Q: The target is a plant glutaredoxin: MAMNKAKELVSTNPVVVFSKTSCPFCVKVKQLLNQLGAKYTTVELDTEKDGGEIQSALHEWTGQRTVPNVFIGGNHIGGCDKTTGMHQEGKLVPLLADAGAVASASASA

The starting binder is a nanobody: EVQLVESGGGLVQAGGSLRLFCAASGFTFSTAMMAWLRQAPGKRREWVALINSKGRILYAKSVKDRFTISRDNAKNTVSLQMNSLKPEDTAIYFCAKFSRIDGLPVLSWGQGTQVTVSS

The predicted pose of the binder on its target:
């Protein structure tokens, strides 16, 4: 049940951040996404009834047990270090745009 | 193999204009997301402008309303019109192709073209 819930969230939303409300690295990732104007869905595992089951499913699915656990365009990105590293390499904004997570203008505009 | 060749860089006075060109080969250009990035001395490489295969565009805040990205799928080229240039626009400019390998983002870019804006 938790595995299907995690996969459905990831497949139906451009960006999903599995998070805990008290996690400083989760805050850092959200701040970066906010600065970039990205749309993202947050799942706060420490407030979800089945948060522990979801986190265990994410670990089984992706190999990552920690939060933040970030997915963009249906693909597992990683945690805070991976996400910020992609930004520092110039890869994050193109990835967000490709997933439809940032607003863009038409070429004719 | 992917090849991206940038041209059009040079020295220009502040307030001036330059147009950069990127010739692309080795992939299906009409379906690719293309980008311009830049790297100033001592700074990280940063994205400047993006254009997807359907013509949707995104600009970095620092260049919005001054730079215009365009693509020509018939010629396999990407262009960057840069107006109202400022000294802080001085950088090596790279044309890039966005792709995914095993779901992970990969940028392929060329050798770059130097743009220098004097005060």
């Amino acid at each position: 049940m938790a595995m299907n819930k995690a996969k459905e969230l990831v497949s139906t939303n451009p960006v999903v951040v599995f998070s805990k409300t008290s996690c400083p690295f989760c805050v850092k990732v959200k701040q970066l996404l906010n600065q970039l104007g990205a749309k993202y869905t947050t799942v706060e595992l420490d407030t979800e009834k089945d948060g522990g089951e979801i986190q265990s499913a994410l670990h089984e699915w992706t190999g990552q047990r920690t939060v933040p656990n970030v997915f963009i365009g249906g693909n597992h990105i990683g945690g805070c270090d991976k996400t910020t590293g992609m930004h520092q390499e110039g890869k994050l904004v193109p990835l967000l745009a490709d997933a439809g997570a940032v607003a863009s203008a038409s070429a004719s505009a | 193999e992917v090849q991206l060749v940038e041209s059009g860089g040079g020295l220009v006075q502040a307030g001036g204009s330059l147009r950069l060109f990127c010739a692309a080969s080795g992939f299906t250009f009409s379906t690719a997301m293309m980008a311009w990035l830049r790297q100033a001395p001592g700074k990280r490489r940063e994205w400047v402008a993006l254009i997807n295969s359907k013509g949707r565009i995104l600009y970095a805040k620092s260049v919005k309303d001054r730079f215009t990205i365009s693509r020509d799928n018939a010629k396999n080229t990407v262009s960057l019109q840069m107006n109202s240039l400022k000294p802080e626009d001085t950088a090596i400019y790279f044309c890039a192709k966005f792709s995914r390998i095993d779901g992970l983002p990969v940028l392929s870019w060329g050798q770059g073209t130097q743009v220098t804006v004097s005060s």

Where do they meet?

A: The structures and binding outcomes here are all predictions, with nothing measured. Numbering runs sequentially along each chain, without an antibody scheme.

The site centres on a target helix bearing Lys91, Val93, Pro94, Leu95, Ala97 and Asp98. The binder covers this largely nonpolar patch with Met33 in its CDR1 loop, framework Trp47, Leu50 in CDR2, and Phe98, Arg100, Pro105 and Leu107 in CDR3. CDR2 also meets the target's tail, from Val102 onward. Each design is built on the best so far, the incumbent, and compared with it.

Q: How do the binder swaps Leu50Thr and Gly103Pro alter recognition of the target?

A: Predicted recognition worsens sharply, with no reliable pose. Leu50 rests on target Val93 and Pro94, while Gly103 in CDR3 grazes target Asn75. Threonine may cover the patch poorly, or proline may distort the loop; the effects cannot be separated.

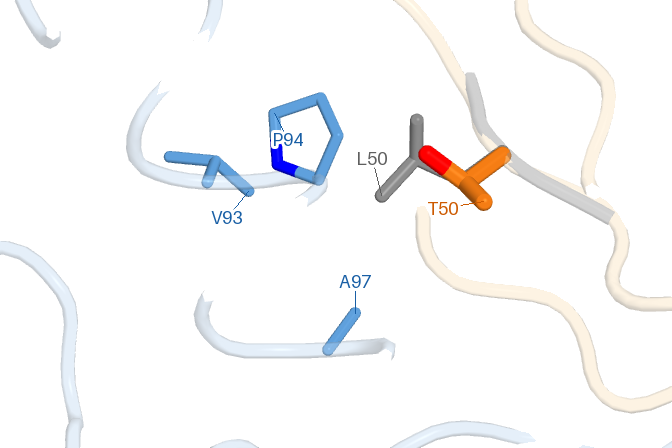
Leu50Thr, overlaid on the incumbent's pose near target Val93, Pro94 and Ala97, with the old side chain gray, the new one orange and target residues blue. In every panel, a dashed line is a polar contact in that particular model; the text follows the consensus of the predictions, so the two can differ.

Q: Would a design with Ile57Thr and Tyr59His bind less well than the incumbent?

A: No, it is predicted to bind better, and both CDR2 swaps are kept. Ile57 makes a backbone hydrogen bond with target Ala105 and leans on Ser106, whereas Thr57 only brushes that stretch. Position 59 has no steady contact before or after, so the contacts do not explain the gain.

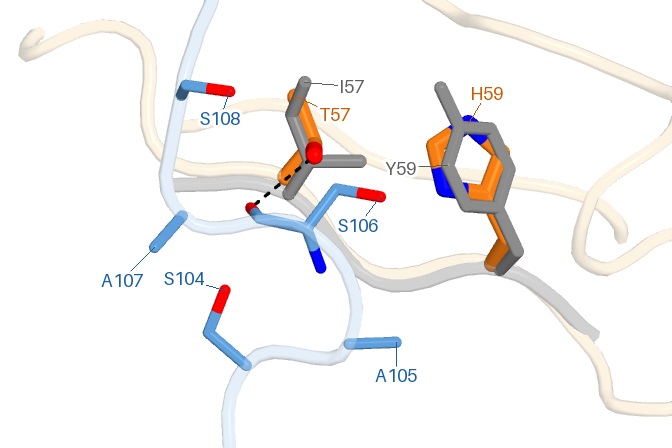
Ile57Thr and Tyr59His beside target Ser104, Ala105 and Ser106.

Q: Is complex formation favoured or disfavoured by Leu107Phe?

A: Favoured, in the prediction, and the swap is carried forward. This CDR3 side chain moves from target Lys91 to Pro94. Binder Trp47 also gains contact with Pro94, and binder Arg100 reaches target Leu95 and the backbone of Gly73. Aromatic rings often sit well against proline, which may explain the benefit.

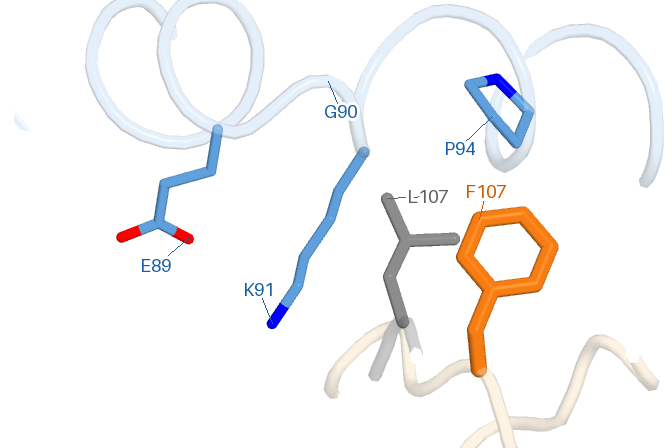
Leu107Phe with target Lys91 and Pro94.

Q: Would I regret ordering Leu50Phe with Gly103Ser?

A: Probably; predicted binding is far worse, and no convincing complex emerges. Leu50 lies against target Pro94, where phenylalanine may be too bulky. Gly103 skims target Asn75 and Ile77, and serine could restrict the loop there. Either swap might be responsible.

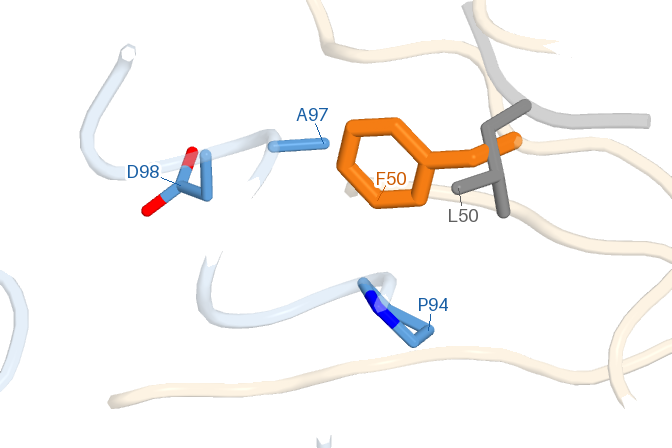
Leu50Phe with target Pro94, Ala97 and Asp98.

Q: What does Pro105Tyr do to recognition?

A: Modelled recognition becomes much poorer, and the binder cannot be placed with confidence. Pro105 nestles among target Met86, Lys91 and Leu95. Its compact ring probably both fits that spot and shapes CDR3, jobs for which a large tyrosine is ill suited.

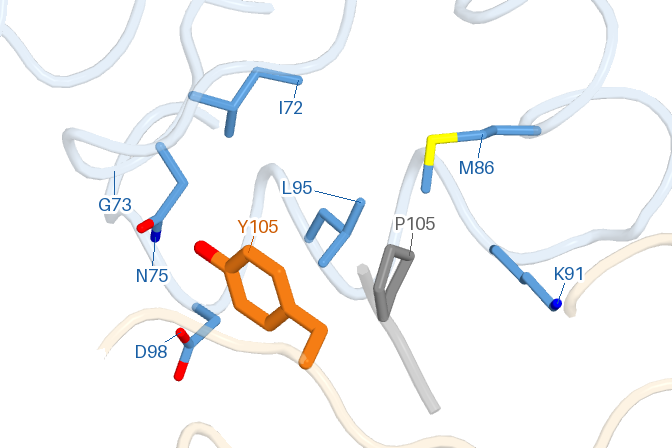
Pro105Tyr among target Met86, Lys91 and Leu95.

Q: Would Leu58Ile with Phe98Met weaken binding?

A: Yes, predicted binding is much weaker, with no dependable pose. In the incumbent, Leu58 meets target Ser104 and Ala105, and Phe98 covers target Pro94, Leu95 and Asp98. Losing that broad ring is a plausible cause, though this pair does not isolate it.

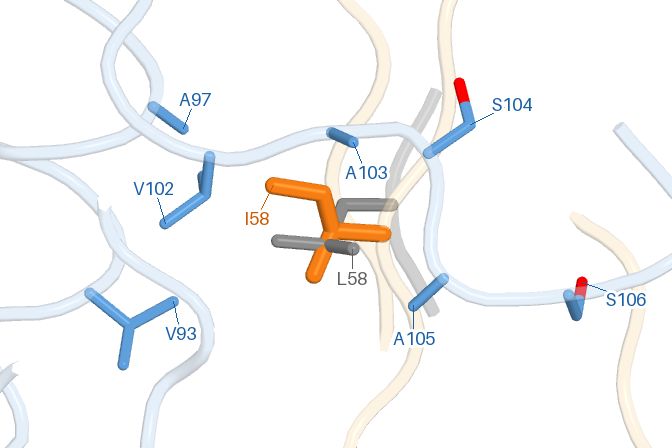
Leu58Ile near target Val102, Ser104 and Ala105.

Q: Does Gly103Lys favour or disfavour the complex?

A: It strongly disfavours the modelled complex. Lysine makes fuller contact with target Asn75, but the binder shifts. Its Thr57 gains a backbone hydrogen bond to target Ala105, while its Met33 leaves target Ala97 and its Arg100 leaves target Leu95. Glycine's small size or flexibility may let CDR3 settle without displacing the rest.

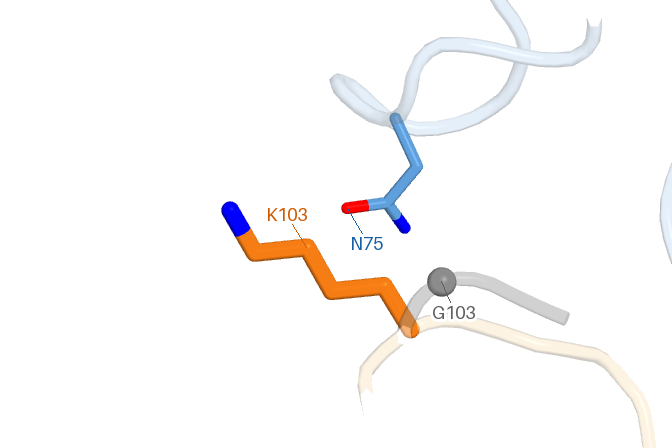
Gly103Lys beside target Asn75.

Q: Is Phe98Tyr a swap I'd regret, binding-wise?

A: Probably; computed binding gets far worse. Tyrosine hydrogen-bonds to target Asp98 and stays on Leu95, but lets go of Pro94. Binder Trp47 also loses Pro94 and Met33 loses target Ala97, although Phe107 picks up target Lys91. A new hydrogen bond apparently cannot repay the disturbed nonpolar packing.

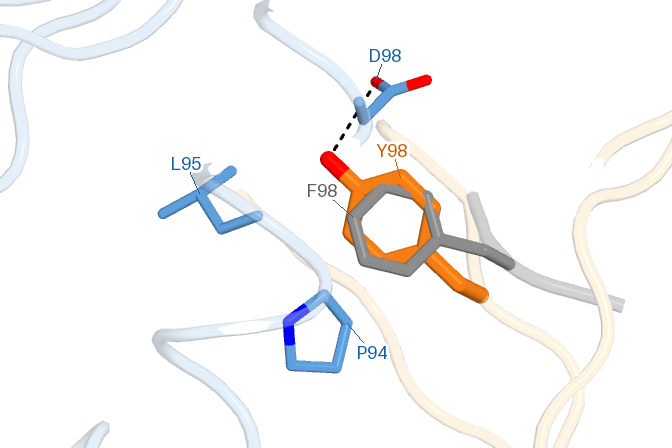
Phe98Tyr with target Pro94, Leu95 and Asp98.

Q: How does recognition change with Phe98Met and Arg100Val?

A: It is predicted to worsen greatly. Met98 keeps target Pro94 and Asp98 but misses Leu95. Val100 touches target Asn75 and Leu95, giving up arginine's salt bridge to Asp98 and hydrogen bond to Gly73. Binder Leu104 gains target Met86, evidently too little to compensate. Neither swap can be blamed alone.

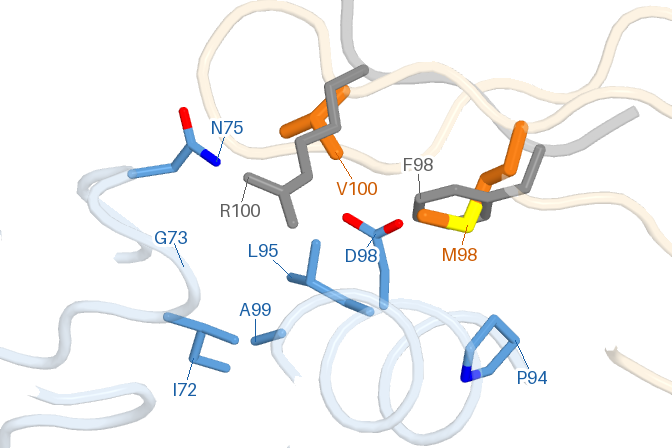
Arg100Val and Phe98Met with target Asn75, Pro94, Leu95 and Asp98.

Q: Would Arg100Leu by itself bind less well than the incumbent?

A: No, it is expected to bind better, and it becomes the incumbent. Leucine only grazes target Asn75, Leu95 and Asp98, and the salt bridge and Gly73 bond disappear. Binder Leu58 gains target Val102, while Met33 loses target Ala97. These contacts hardly explain the gain, but the salt bridge is dispensable, perhaps because pulling charged groups out of water costs as much as pairing them returns.

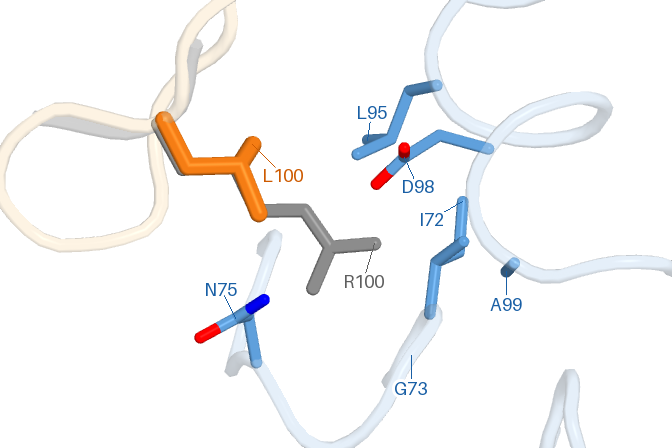
Arg100Leu with target Gly73, Asn75, Leu95 and Asp98.

Q: Do His59Met, Phe98Met, Leu104Met and Phe107Ile together favour complex formation?

A: They heavily disfavour it in the prediction, leaving no trustworthy pose. His59 scarcely reaches target Ala105, and Leu104 has no steady partner, but Phe98 and Phe107 both press on target Pro94. Removing those rings is the likeliest cause, though only by inference.

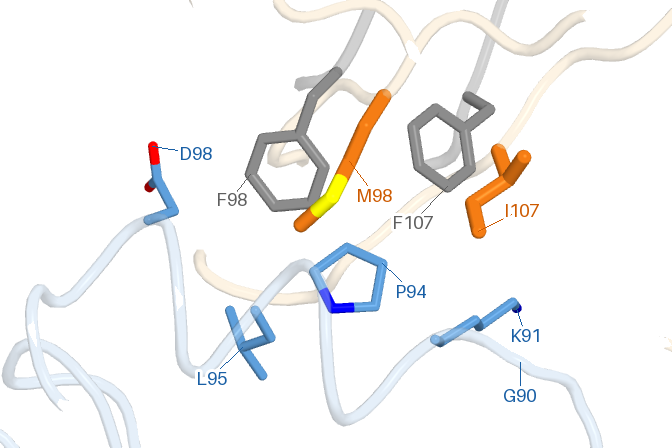
Phe98Met and Phe107Ile around target Lys91, Pro94 and Leu95.

Q: Would I be sorry to order Pro105Val?

A: Probably; modelled binding falls steeply. Valine retains target Lys91 and Leu95 but loses Met86. Binder Leu100 settles onto Leu95, while Leu58 slips off target Val102. Since both a small and a large replacement fare badly, proline's particular shape or backbone constraint seems to matter.

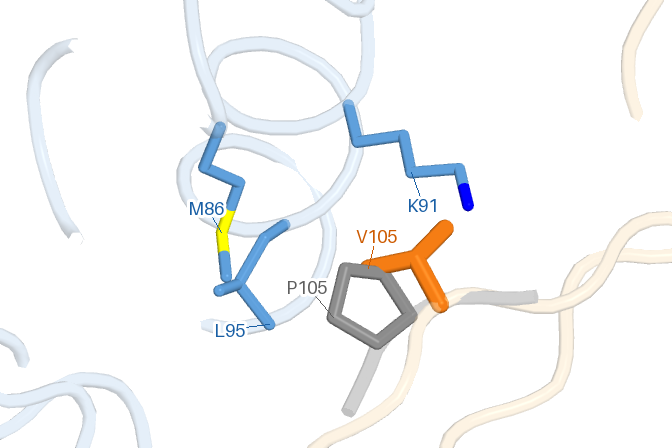
Pro105Val with target Met86, Lys91 and Leu95.

Q: How does Arg56Phe affect recognition?

A: Predicted recognition is far worse. Arg56 in CDR2 hydrogen-bonds to the backbone of target Val102. Phenylalanine lies against target Ala103 and Ser104 instead, and its side chain cannot donate that bond. The tail's exposed backbone seems to prefer a polar partner here.

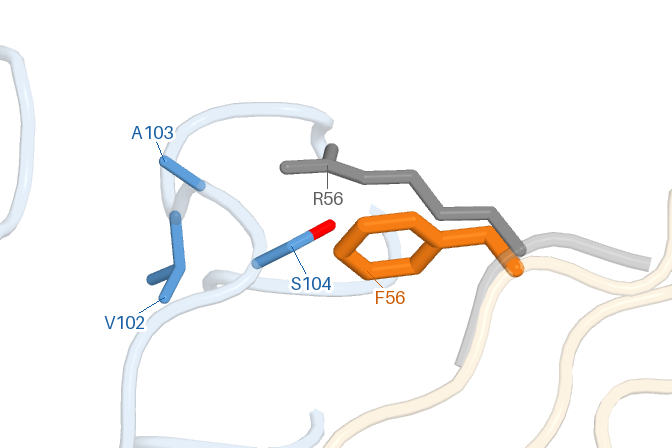
Arg56Phe beside target Val102, Ala103 and Ser104.

Q: Would a design with Thr31Ala, Asn52Thr, Leu58Ile and Leu100Ile bind less well?

A: No, its predicted binding is better, and all four swaps are kept. Ile58 adds target Ala97 to its contacts with Val102 and Ala105, and Ile100 sits against target Asn75 and Leu95, which leucine only skimmed. Thr52 in CDR2 newly brushes Ala97, while position 31 in CDR1 still has no steady contact. Binder Met33 regains Ala97, and Pro105 adds a backbone hydrogen bond to target Lys91. The isoleucines' branching may fit more snugly, but no single swap can take the credit.

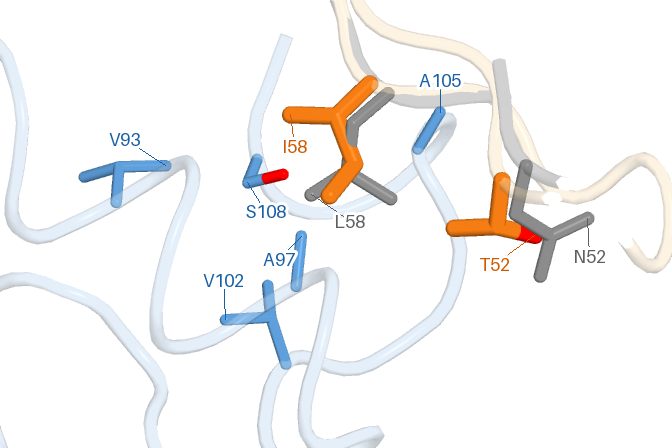
Leu58Ile and Asn52Thr near target Ala97, Val102 and Ala105.

Q: Is the complex favoured or disfavoured by Phe98Arg?

A: Strongly disfavoured, with no credible pose predicted. Target Asp98 might look like a partner for arginine, but binder Phe98 also covers target Pro94 and Leu95. Burying a charge against those nonpolar residues is probably costly.

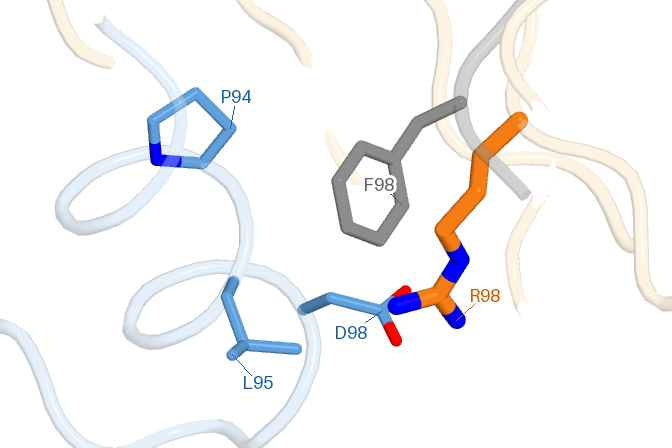
Phe98Arg, overlaid on the incumbent's pose, with target Pro94, Leu95 and Asp98.

Q: Would I regret combining Arg56Tyr, Thr57Trp, His59Tyr and Phe98Tyr?

A: Probably; expected binding is much worse. Tyr56 forfeits the bond to target Val102, and Tyr59 loses a faint touch on Ala105. Trp57 rests on target Ala105 and makes a backbone hydrogen bond to Ser104, while Tyr98 keeps phenylalanine's partners. Binder Trp47 gains a bond to the backbone of target Gly90, but Pro105 loses target Leu95 and its bond to Lys91. The damage could come from either loop.

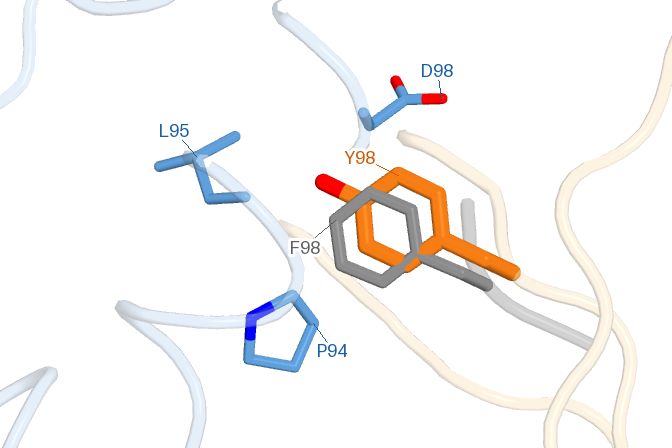
Phe98Tyr, one of this design's swaps, with target Pro94, Leu95 and Asp98.

Q: How do Arg56His and Phe98Tyr alter recognition?

A: It deteriorates badly in the prediction. His56, probably too short to reach target Val102, merely brushes Ser104, and Tyr98 loses target Leu95. Again binder Trp47 gains the Gly90 bond while Pro105 loses its bond to Lys91. Both positions are sensitive to single swaps, so both may contribute.

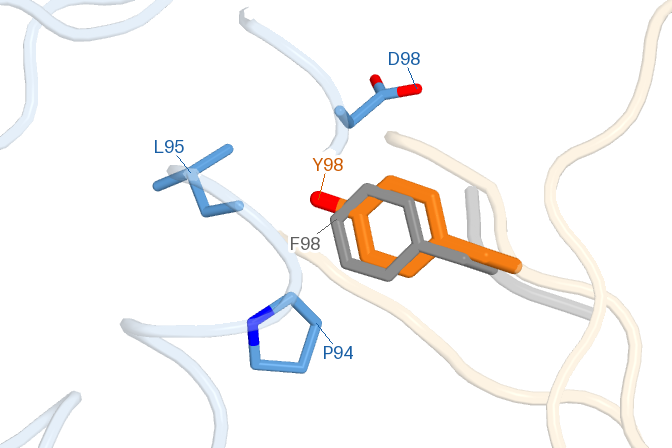
Phe98Tyr beside target Pro94, Leu95 and Asp98.

Q: Which design is best overall?

A: The one carrying Thr31Ala, Asn52Thr, Ile57Thr, Leu58Ile, Tyr59His, Arg100Ile and Leu107Phe. It is predicted to bind far better than the start, with a confidently modelled interface.

Its sequence is: EVQLVESGGGLVQAGGSLRLFCAASGFTFSAAMMAWLRQAPGKRREWVALITSKGRTIHAKSVKDRFTISRDNAKNTVSLQMNSLKPEDTAIYFCAKFSIIDGLPVFSWGQGTQVTVSS

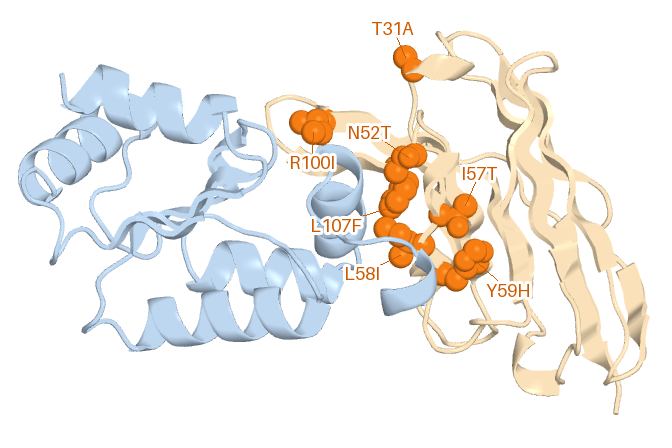
The whole final complex, with the target pale blue, the binder pale orange and side chains that differ from the start as orange spheres.

Q: What does this target want from a binder?

A: The predictions favour close nonpolar cover around target Pro94 and Leu95. That means phenylalanine at binder positions 98 and 107, supported by Met33, Trp47 and Leu50, with Pro105 against target Met86, Lys91 and Leu95. At binder position 100, leucine or isoleucine serves without a salt bridge. Toward the edges, binder Ile58 links the target's helix and tail, Arg56 bonds to the backbone of target Val102, and framework Arg44 to that of target Gln88 and Glu89.

The predictions argue against adding a hydroxyl or charge at binder position 98, replacing Pro105, enlarging Gly103 or putting a ring at position 56. Methionine at 98 and replacements for Leu50 also look unpromising, though they appear only alongside other swaps. On this surface, an extra hydrogen bond seems to be worth less than an undisturbed fit around the helix.